# Fitting a helical minibinder to the loops of a cupin

A site built from loops, with aliphatic side chains interspersed among polar and charged groups, poses a chemical problem: a binder has to cover the greasy parts without stranding their polar neighbors away from water. This one belonged to a cupin domain-containing protein from a Chitinophagaceae bacterium.

Target sequence: MRYLIVFACFSVTNLFAQSHVSLDTLIPKGAYENISLQPLNSDSNVTSIVIWIKEEVKPHLHATHSEHAYILEGSGRMLLDGKTIDVKAGDLIFMPQGIVHAVKVTSAVPMKVLSIQAPAFDGKDRIAVDVQW

Starting minibinder, 70 residues: DPYKLLKYAPMYAKGEEPSEEDEKEIRKLLGANSGYPRLFAKYVRAYQEGDYEKAEEVYEELRNYIKENQ

Structure prediction before any mutation:
Amino acid sequence: MRYLIVFACFSVTNLFAQSHVSLDTLIPKGAYENISLQPLNSDSNVTSIVIWIKEEVKPHLHATHSEHAYILEGSGRMLLDGKTIDVKAGDLIFMPQGIVHAVKVTSAVPMKVLSIQAPAFDGKDRIAVDVQW
Amino acid sequence: DPYKLLKYAPMYAKGEEPSEEDEKEIRKLLGANSGYPRLFAKYVRAYQEGDYEKAEEVYEELRNYIKENQ
Repeated sequence: MRYLIVFACFSVTNLFAQSHVSLDTLIPKGAYENISLQPLNSDSNVTSIVIWIKEEVKPHLHATHSEHAYILEGSGRMLLDGKTIDVKAGDLIFMPQGIVHAVKVTSAVPMKVLSIQAPAFDGKDRIAVDVQW
Repeated sequence: DPYKLLKYAPMYAKGEEPSEEDEKEIRKLLGANSGYPRLFAKYVRAYQEGDYEKAEEVYEELRNYIKENQ
């Protein structure tokens, strides 16, 4: 019993390390052409993801999810609910369900974004929209 | 035909994916008018929640929206 408790404690300690992520030093795990996604944490209520974007994210909406996007690095132009806005590091953007959004990166460095979606998001609730902007 | 958008909504509410051909139609329909995405999402949500009275309300909202934007 003592040996199992000690071994289980080490396992639990490693699991708690996953709950703390330093975003400042997080980089893409490999080469990518336009978009790299790093899922961070998820439960039934919420999903967090870091996204690196070199060029663009095409117009789309989430039919059953709301999304907050916090820009960690870079800058761009964003389509949001029929309007075009300039966005940069430090900006927080809210995309309610059904709101069409897109981004064109304008910075030399990729745009790095913390995406928080609720409820839990597995990538399927992403519906492309044919719109020019 | 914008009413076709609402026909697709139950599929999304169940977490199902459209055929490749249907996806192309859906993305065109959603892009045809700036009001369609919000109405579509309301309809999907109503079905996901089993609130069919709300689904009927959204259908009527779409009908009125089409009349106003002809």

All structures and binding changes here were computational predictions rather than laboratory observations.

Initially, the binder's helix 2 lay against target Ala128, Val129 and Asp130. Helix 3 met target Leu61, Ala63, Asp81, Gln97, Ile99 and Val100, and shared target Ile127 with helix 1. Each mutant carried swaps in the current lead, the best binder up to that point.

## Mutant 1

Arg27→Ser, Arg45→Ala and Tyr65→Val gave a mutant superior to the start by the score, and it became the current lead. Ser27 gave up arginine's salt bridge and packing with target Asp130, but kept the main-chain hydrogen bond to it and still rested on Ala128 and Val129. Arg45 had leaned on target Gln97, which alanine only grazed, while position 65 had no lasting contact either way. The salt bridge seemed dispensable, but these contacts did not explain the gain.

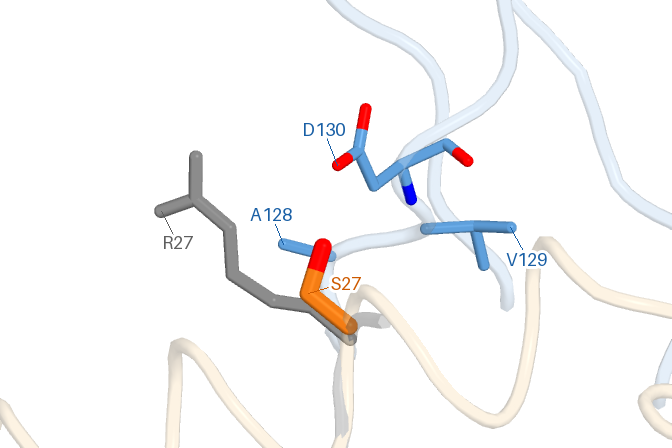
Arg27→Ser, with the old side chain gray, the new one orange, and target Ala128, Val129 and Asp130 blue. Here and below, any dashes link polar atoms that lie close in one sampled model; only those that persist from model to model count as bonds in the text.

## Mutant 2

With Pro37→Glu and Val44→Arg, the design was far inferior to the current lead by the score. No reliable binding geometry emerged, so new contacts could not be read. Pro37 had sat against target Leu61 and Val100, and Val44 against target Ala63; long, charged replacements probably suited those nonpolar partners poorly.

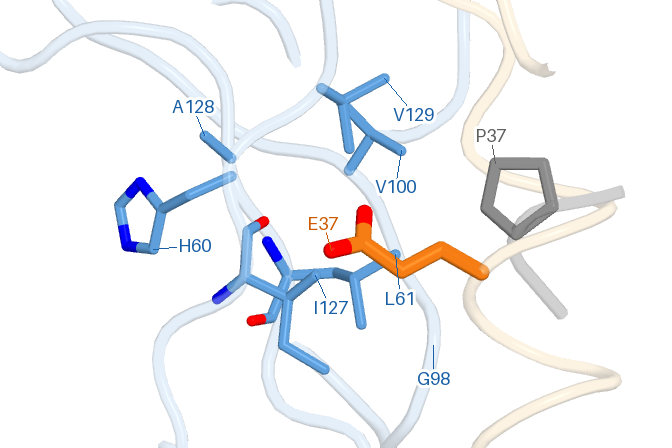
Pro37→Glu, overlaid on the earlier pose near target Leu61, Val100 and Val129.

## Mutant 3

Ser27→Asp with Pro37→Leu also proved far inferior, leaving the binder's placement uncertain. Asp27 may have repelled target Asp130. Leucine kept position 37 nonpolar, but may not have fitted where the compact proline ring had met target Leu61 and Val100.

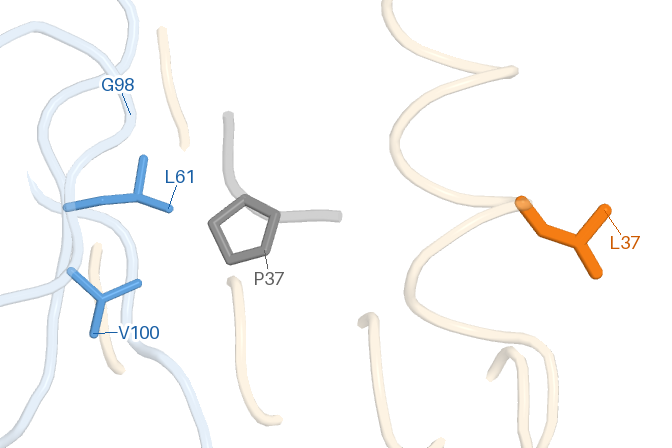
Pro37→Leu on the earlier pose, with target Leu61, Gly98 and Val100.

## Mutant 4

Combining Glu17→Gln, Ser27→Ile, Phe40→Gln and Ala45→Lys made the design greatly inferior by the score, with no dependable model of the complex. One plausible cost was trading the Phe40 ring, which had covered target Ile127, for a polar amide, though the other swaps could have contributed.

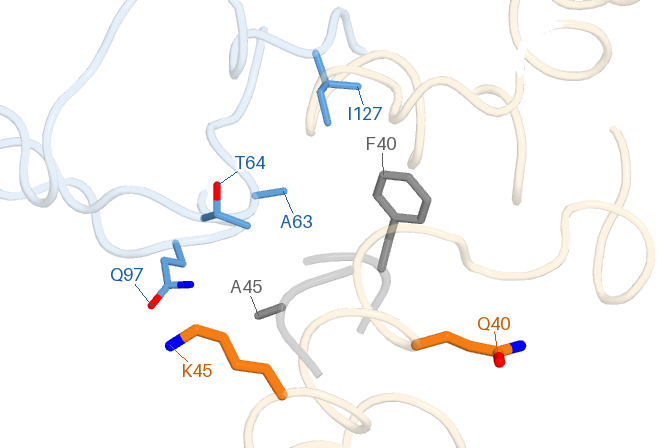
Phe40→Gln and Ala45→Lys on the earlier pose, beside target Ala63, Thr64, Gln97 and Ile127.

## Mutant 5

The mutant carrying Gly15→Gln, Ser27→His, Leu30→Phe and Val44→Pro was far inferior and could not be placed with confidence. Proline lacks the amide hydrogen needed within a helix, so it may have distorted helix 3 opposite target Ala63. Phe30 may also have crowded target Val129, leucine's former partner.

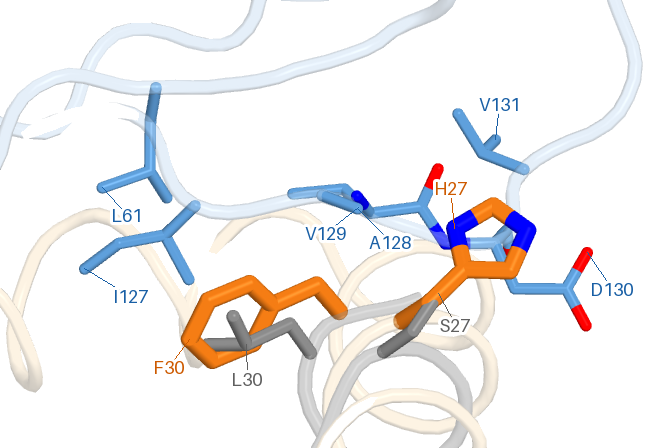
Ser27→His and Leu30→Phe on the earlier pose, along target Ile127 through Val131.

## Mutant 6

Tyr12→Phe, Ser27→Val, Pro37→Asp and Arg38→Tyr were together far inferior by the score, and the binding mode was unresolved. Tyrosine could not reproduce the Arg38 salt bridge to target Asp81, and Asp37 would have brought charge against nonpolar target Leu61 and Val100. Either could have hurt.

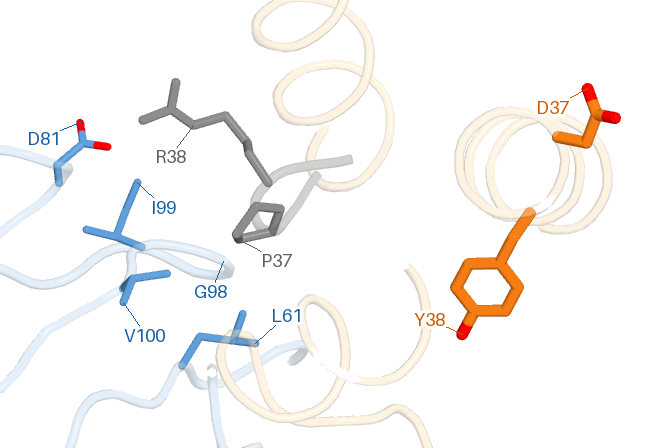
Pro37→Asp and Arg38→Tyr on the earlier pose, near target Leu61, Asp81, Ile99 and Val100.

## Mutant 7

Ser27→Arg, Gly35→Lys and Leu62→Phe left the score essentially unchanged and were not kept. Arg27 recovered its salt bridge to target Asp130, and binder Gln48 came against target Thr64. Positions 35 and 62 had no stable partner before or after. The restored charge pair apparently offered little, unless the other swaps masked a benefit.

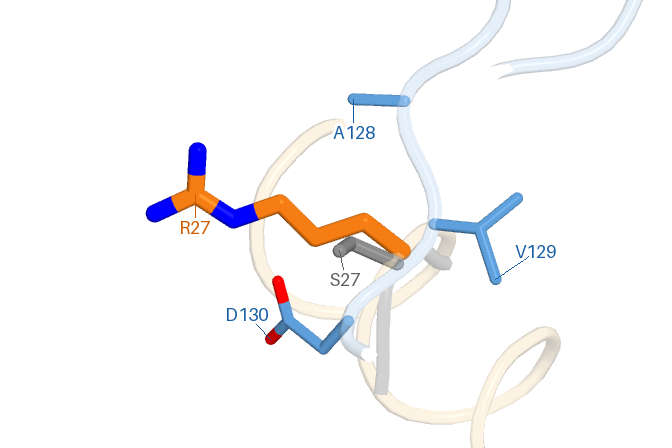
Ser27→Arg beside target Ala128, Val129 and Asp130.

## Mutant 8

After Tyr12→Phe, Arg38→Ser and Ala41→Leu, the design was far inferior. Phe12 still covered target Ile127, but Ser38 lost the salt bridge to target Asp81. Leu41 reached target Gly98 as well as Ala63, while binder Val44 lost its hold on Ala63, suggesting that the larger side chain had displaced its neighbor. A new hydrogen bond from binder Ser27 to the target Ala128 backbone did not compensate.

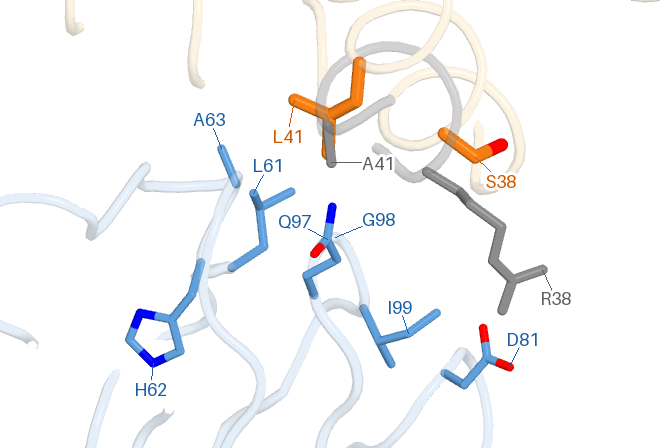
Ala41→Leu and Arg38→Ser, with target Ala63, Asp81, Gly98 and Ile99.

## Mutant 9

The pair Glu17→Trp and Val44→Tyr was greatly inferior by the score. Trp17 lay against target Lys124, which glutamate had only brushed, and Tyr44 extended from target Ala63 to Thr64. However, the binder shifted, and its Pro37 left target Leu61. The rings seemed to gain local contact at the expense of overall fit.

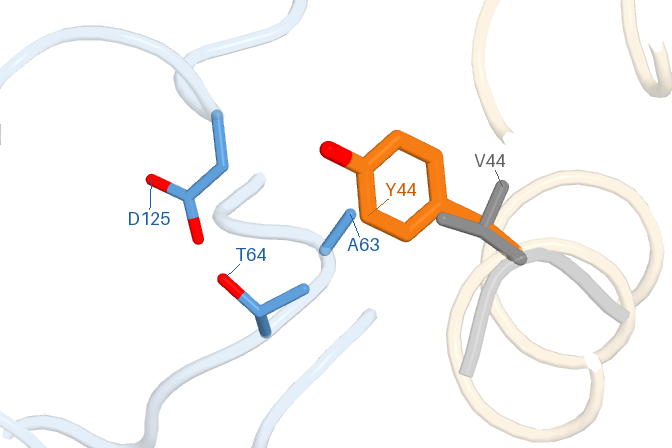
Val44→Tyr near target Ala63, Thr64 and Asp125.

## Mutant 10

Gly15→Asp, Ser27→Asn, Lys28→Phe and Ala41→His produced a far inferior mutant with no trustworthy pose. Histidine may have been too large where the Ala41 methyl had met target Ala63. Replacing Lys28 also removed a positive side chain that had rested against target Asp130.

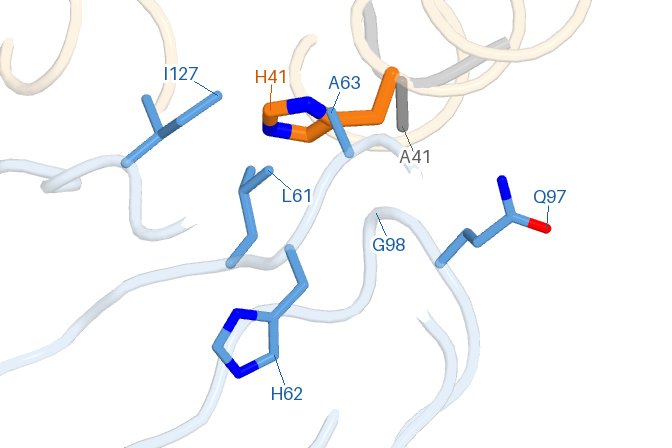
Ala41→His on the earlier pose, near target Leu61, His62, Ala63 and Gly98.

## Mutant 11

Lys28→Pro, Leu30→Tyr, Phe40→Tyr and Ala45→Val came out far inferior by the score, and the interface could not be modelled reliably. Pro28 may have disrupted helix 2 beside target Asp130, while the tyrosines would have added hydroxyls near the hydrocarbon of target Val129 and Ile127.

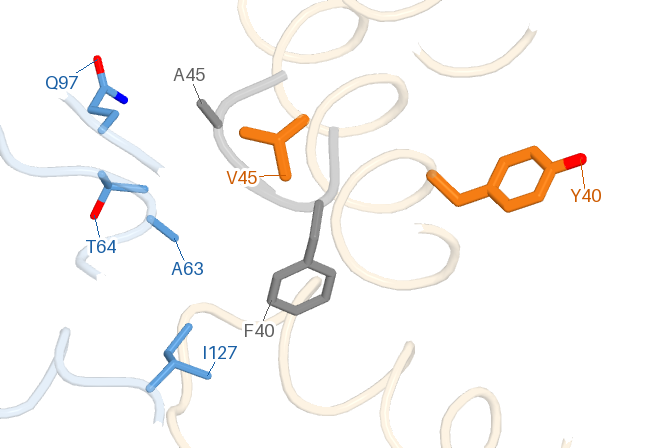
Phe40→Tyr and Ala45→Val on the earlier pose, with target Ala63, Thr64, Gln97 and Ile127.

## Mutant 12

With Ser27→Ala and Ala41→Arg, the mutant was far inferior and its orientation unclear. Alanine could in principle have kept the main-chain hydrogen bond to target Asp130. The likelier cause was therefore the long, charged Arg41, put where only a methyl had faced target Ala63.

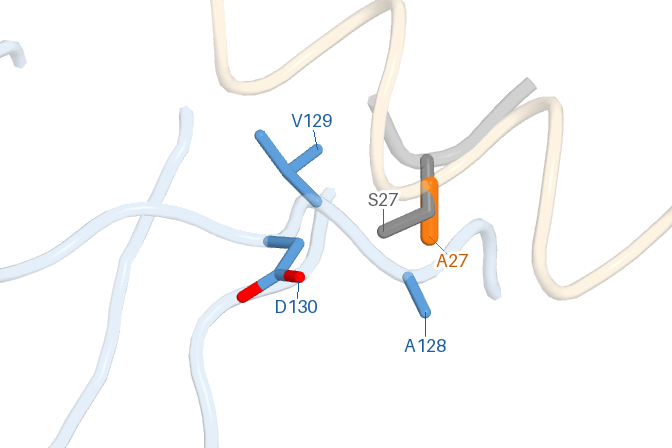
Ser27→Ala beside target Ala128, Val129 and Asp130.

## Mutant 13

Pro10→Asp and Gly31→Ala were superior by the score, and both joined the current lead. Glycine had only skimmed target Val129 and Asp130; alanine settled against them and Val131, although binder Pro37 lost contact with target Leu61. The methyl plausibly filled a small gap and steadied helix 2. Position 10 had no persistent target contact, but removing its proline might have helped helix 1, so neither swap could take sole credit.

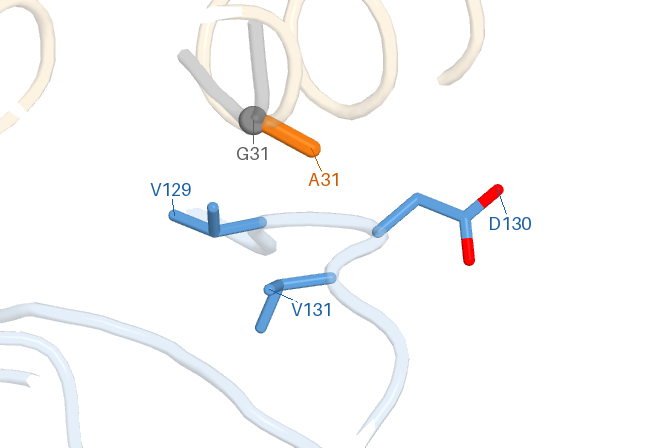
Gly31→Ala with target Val129, Asp130 and Val131.

## Mutant 14

Tyr12→Thr, Ser27→Met, Val44→Asn and Gln48→Leu gave a design far inferior to the current lead, without a credible bound arrangement. Threonine was probably too short to replace the tyrosine ring on target Ile127, and Asn44 offered a polar amide to the methyl of target Ala63.

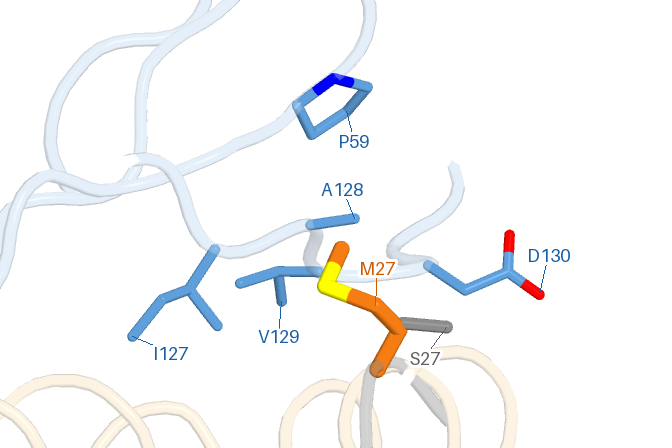
Ser27→Met on the earlier pose, near target Pro59 and Ile127 through Asp130.

## Mutant 15

The set Leu30→Met, Ala31→Leu, Arg38→Tyr and Ala41→Leu was greatly inferior by the score, and its placement remained in doubt. The leucines may have overfilled the spaces alanine had occupied against target Val129 through Val131 and against Ala63. Tyr38 also lacked the charge to pair with target Asp81.

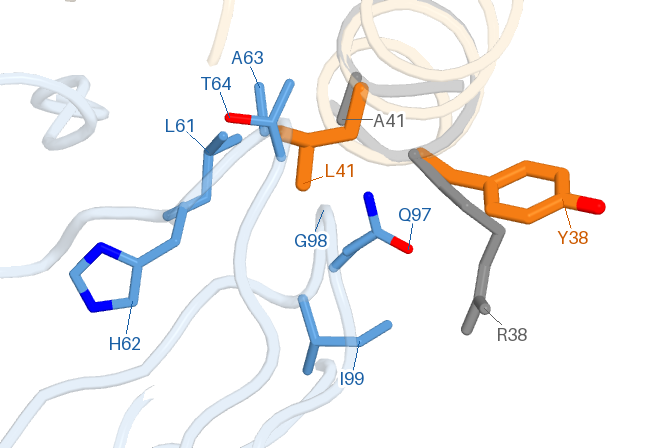
Arg38→Tyr and Ala41→Leu on the earlier pose, near target Ala63, Gly98 and Ile99.

## Mutant 16

Lys28→Arg, Ala31→Ile and Arg38→His proved far inferior. Ile31 kept alanine's partners, but Arg28 lost lysine's faint contact with target Asp130, and His38 made no salt bridge to target Asp81. Binder Ser27 exchanged its backbone-to-backbone bond with target Asp130 for other hydrogen bonds to that residue and the Ala128 backbone, perhaps because isoleucine pushed the chains apart. Renewed packing of binder Phe40 against target Ile127 did not rescue the design.

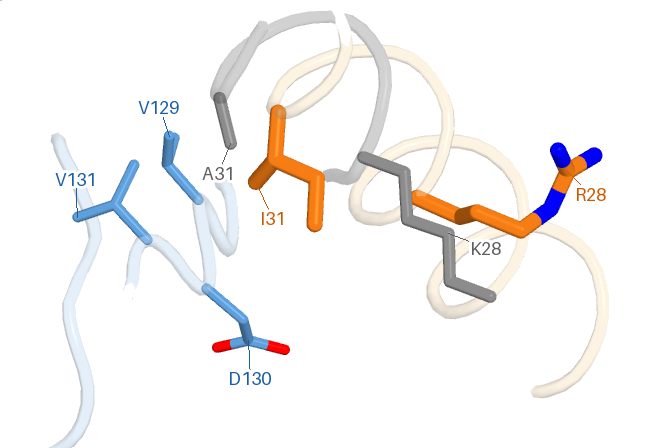
Ala31→Ile and Lys28→Arg beside target Val129, Asp130 and Val131.

## Mutant 17

Ala9→Gly and Ala32→Leu left the design about level with the current lead, which was retained. Neither position engaged the target steadily before or after. Binder Ala31 slipped off target Val129 at no evident cost.

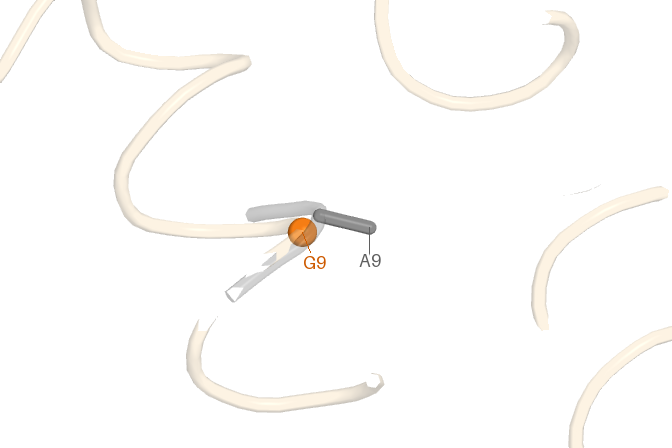
Ala9→Gly, with no target residue near enough to draw.

## Mutant 18

With Gly35→Asn, Val44→Ile, Glu49→Ala and Lys54→Ala, the mutant was superior by the score and became the current lead. Of these positions, only 44 held a steady contact, with isoleucine succeeding valine on target Ala63. Binder Phe40 regained target Ile127, while binder Ala31 lost target Val129 and binder Arg38 lost its salt bridge to target Asp81. A slightly larger aliphatic group may have improved the fit, but the other swaps could equally have acted through the fold or its charge.

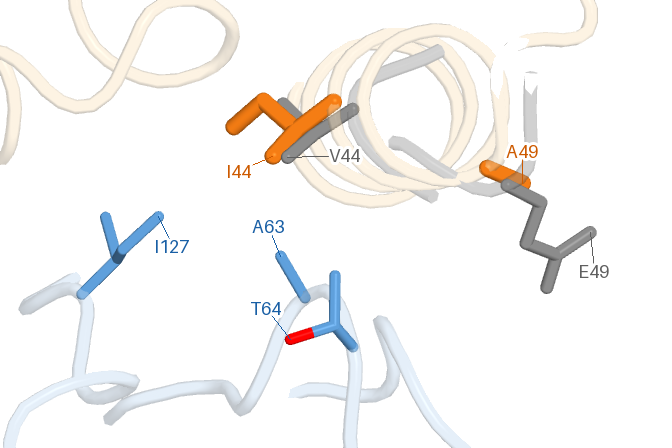
Val44→Ile and Glu49→Ala, with target Ala63, Thr64 and Ile127.

## Mutant 19

Tyr12→Arg, Ser27→Val, Ala41→Asn and Ala45→Ser were far inferior by the score and yielded no convincing complex. Arg12 and Asn41 would have presented charged or polar groups to target Ile127 and Ala63, a plausible mismatch where a ring and a methyl had sat.

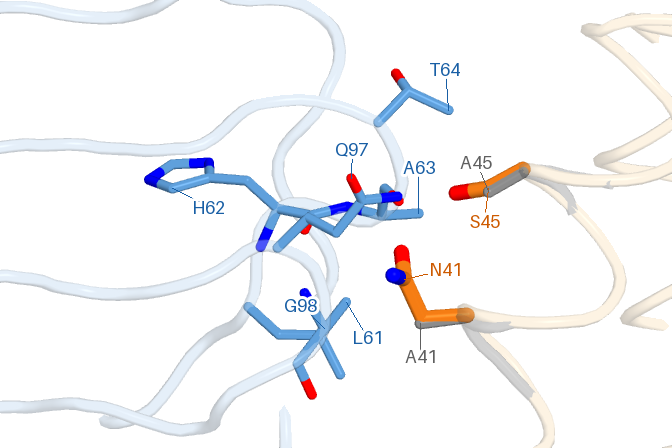
Ala41→Asn and Ala45→Ser on the earlier pose, near target Ala63, Thr64 and Gln97.

## What the target wants from a binder

Mutant 18 was the best design, far superior to the start by the score and with a confidently predicted interface. It combined the swaps of mutants 1, 13 and 18.

Final sequence: DPYKLLKYADMYAKGEEPSEEDEKEISKLLAANSNYPRLFAKYIAAYQAGDYEAAEEVYEELRNVIKENQ

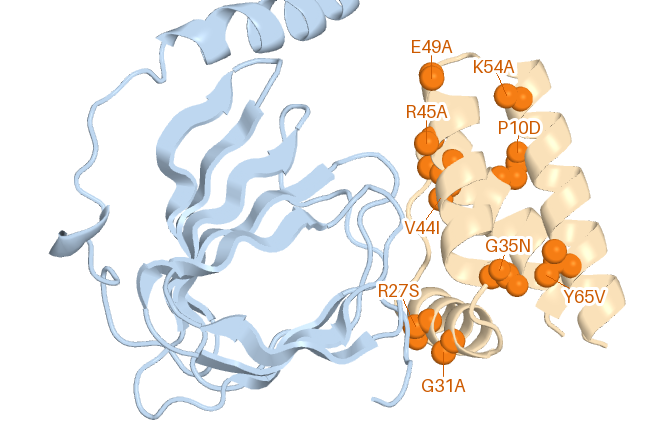
The whole final complex, with the target pale blue, the binder pale orange and side chains that differ from the start as orange spheres.

The predictions favored a close, largely nonpolar fit, although swaps always came in groups, so each positional preference remained an inference. The aromatic rings of binder Tyr12 and Phe40 covered target Ile127. On helix 2, Ser27 lay against target Ala128 and Val129 and hydrogen-bonded to Asp130 through the main chain, a role arginine could also fill. Aliphatic binder Leu30 met target Val129, and small binder Ala31 met target Asp130 and Val131. On helix 3, compact Pro37 fitted target Val100 and Val129, while small Ala41 and medium-sized Ile44 shared target Ala63.

The predictions disfavored mutants that replaced binder Pro37, went larger than alanine at 31 or 41, put aromatic, polar or charged groups at 44, removed the rings at 12 or 40, or introduced proline within the contacting helices. Salt bridges to target Asp81 and Asp130 were not required in the best design, and extra contact from bulky side chains did not improve predicted binding when existing interactions were lost along with it.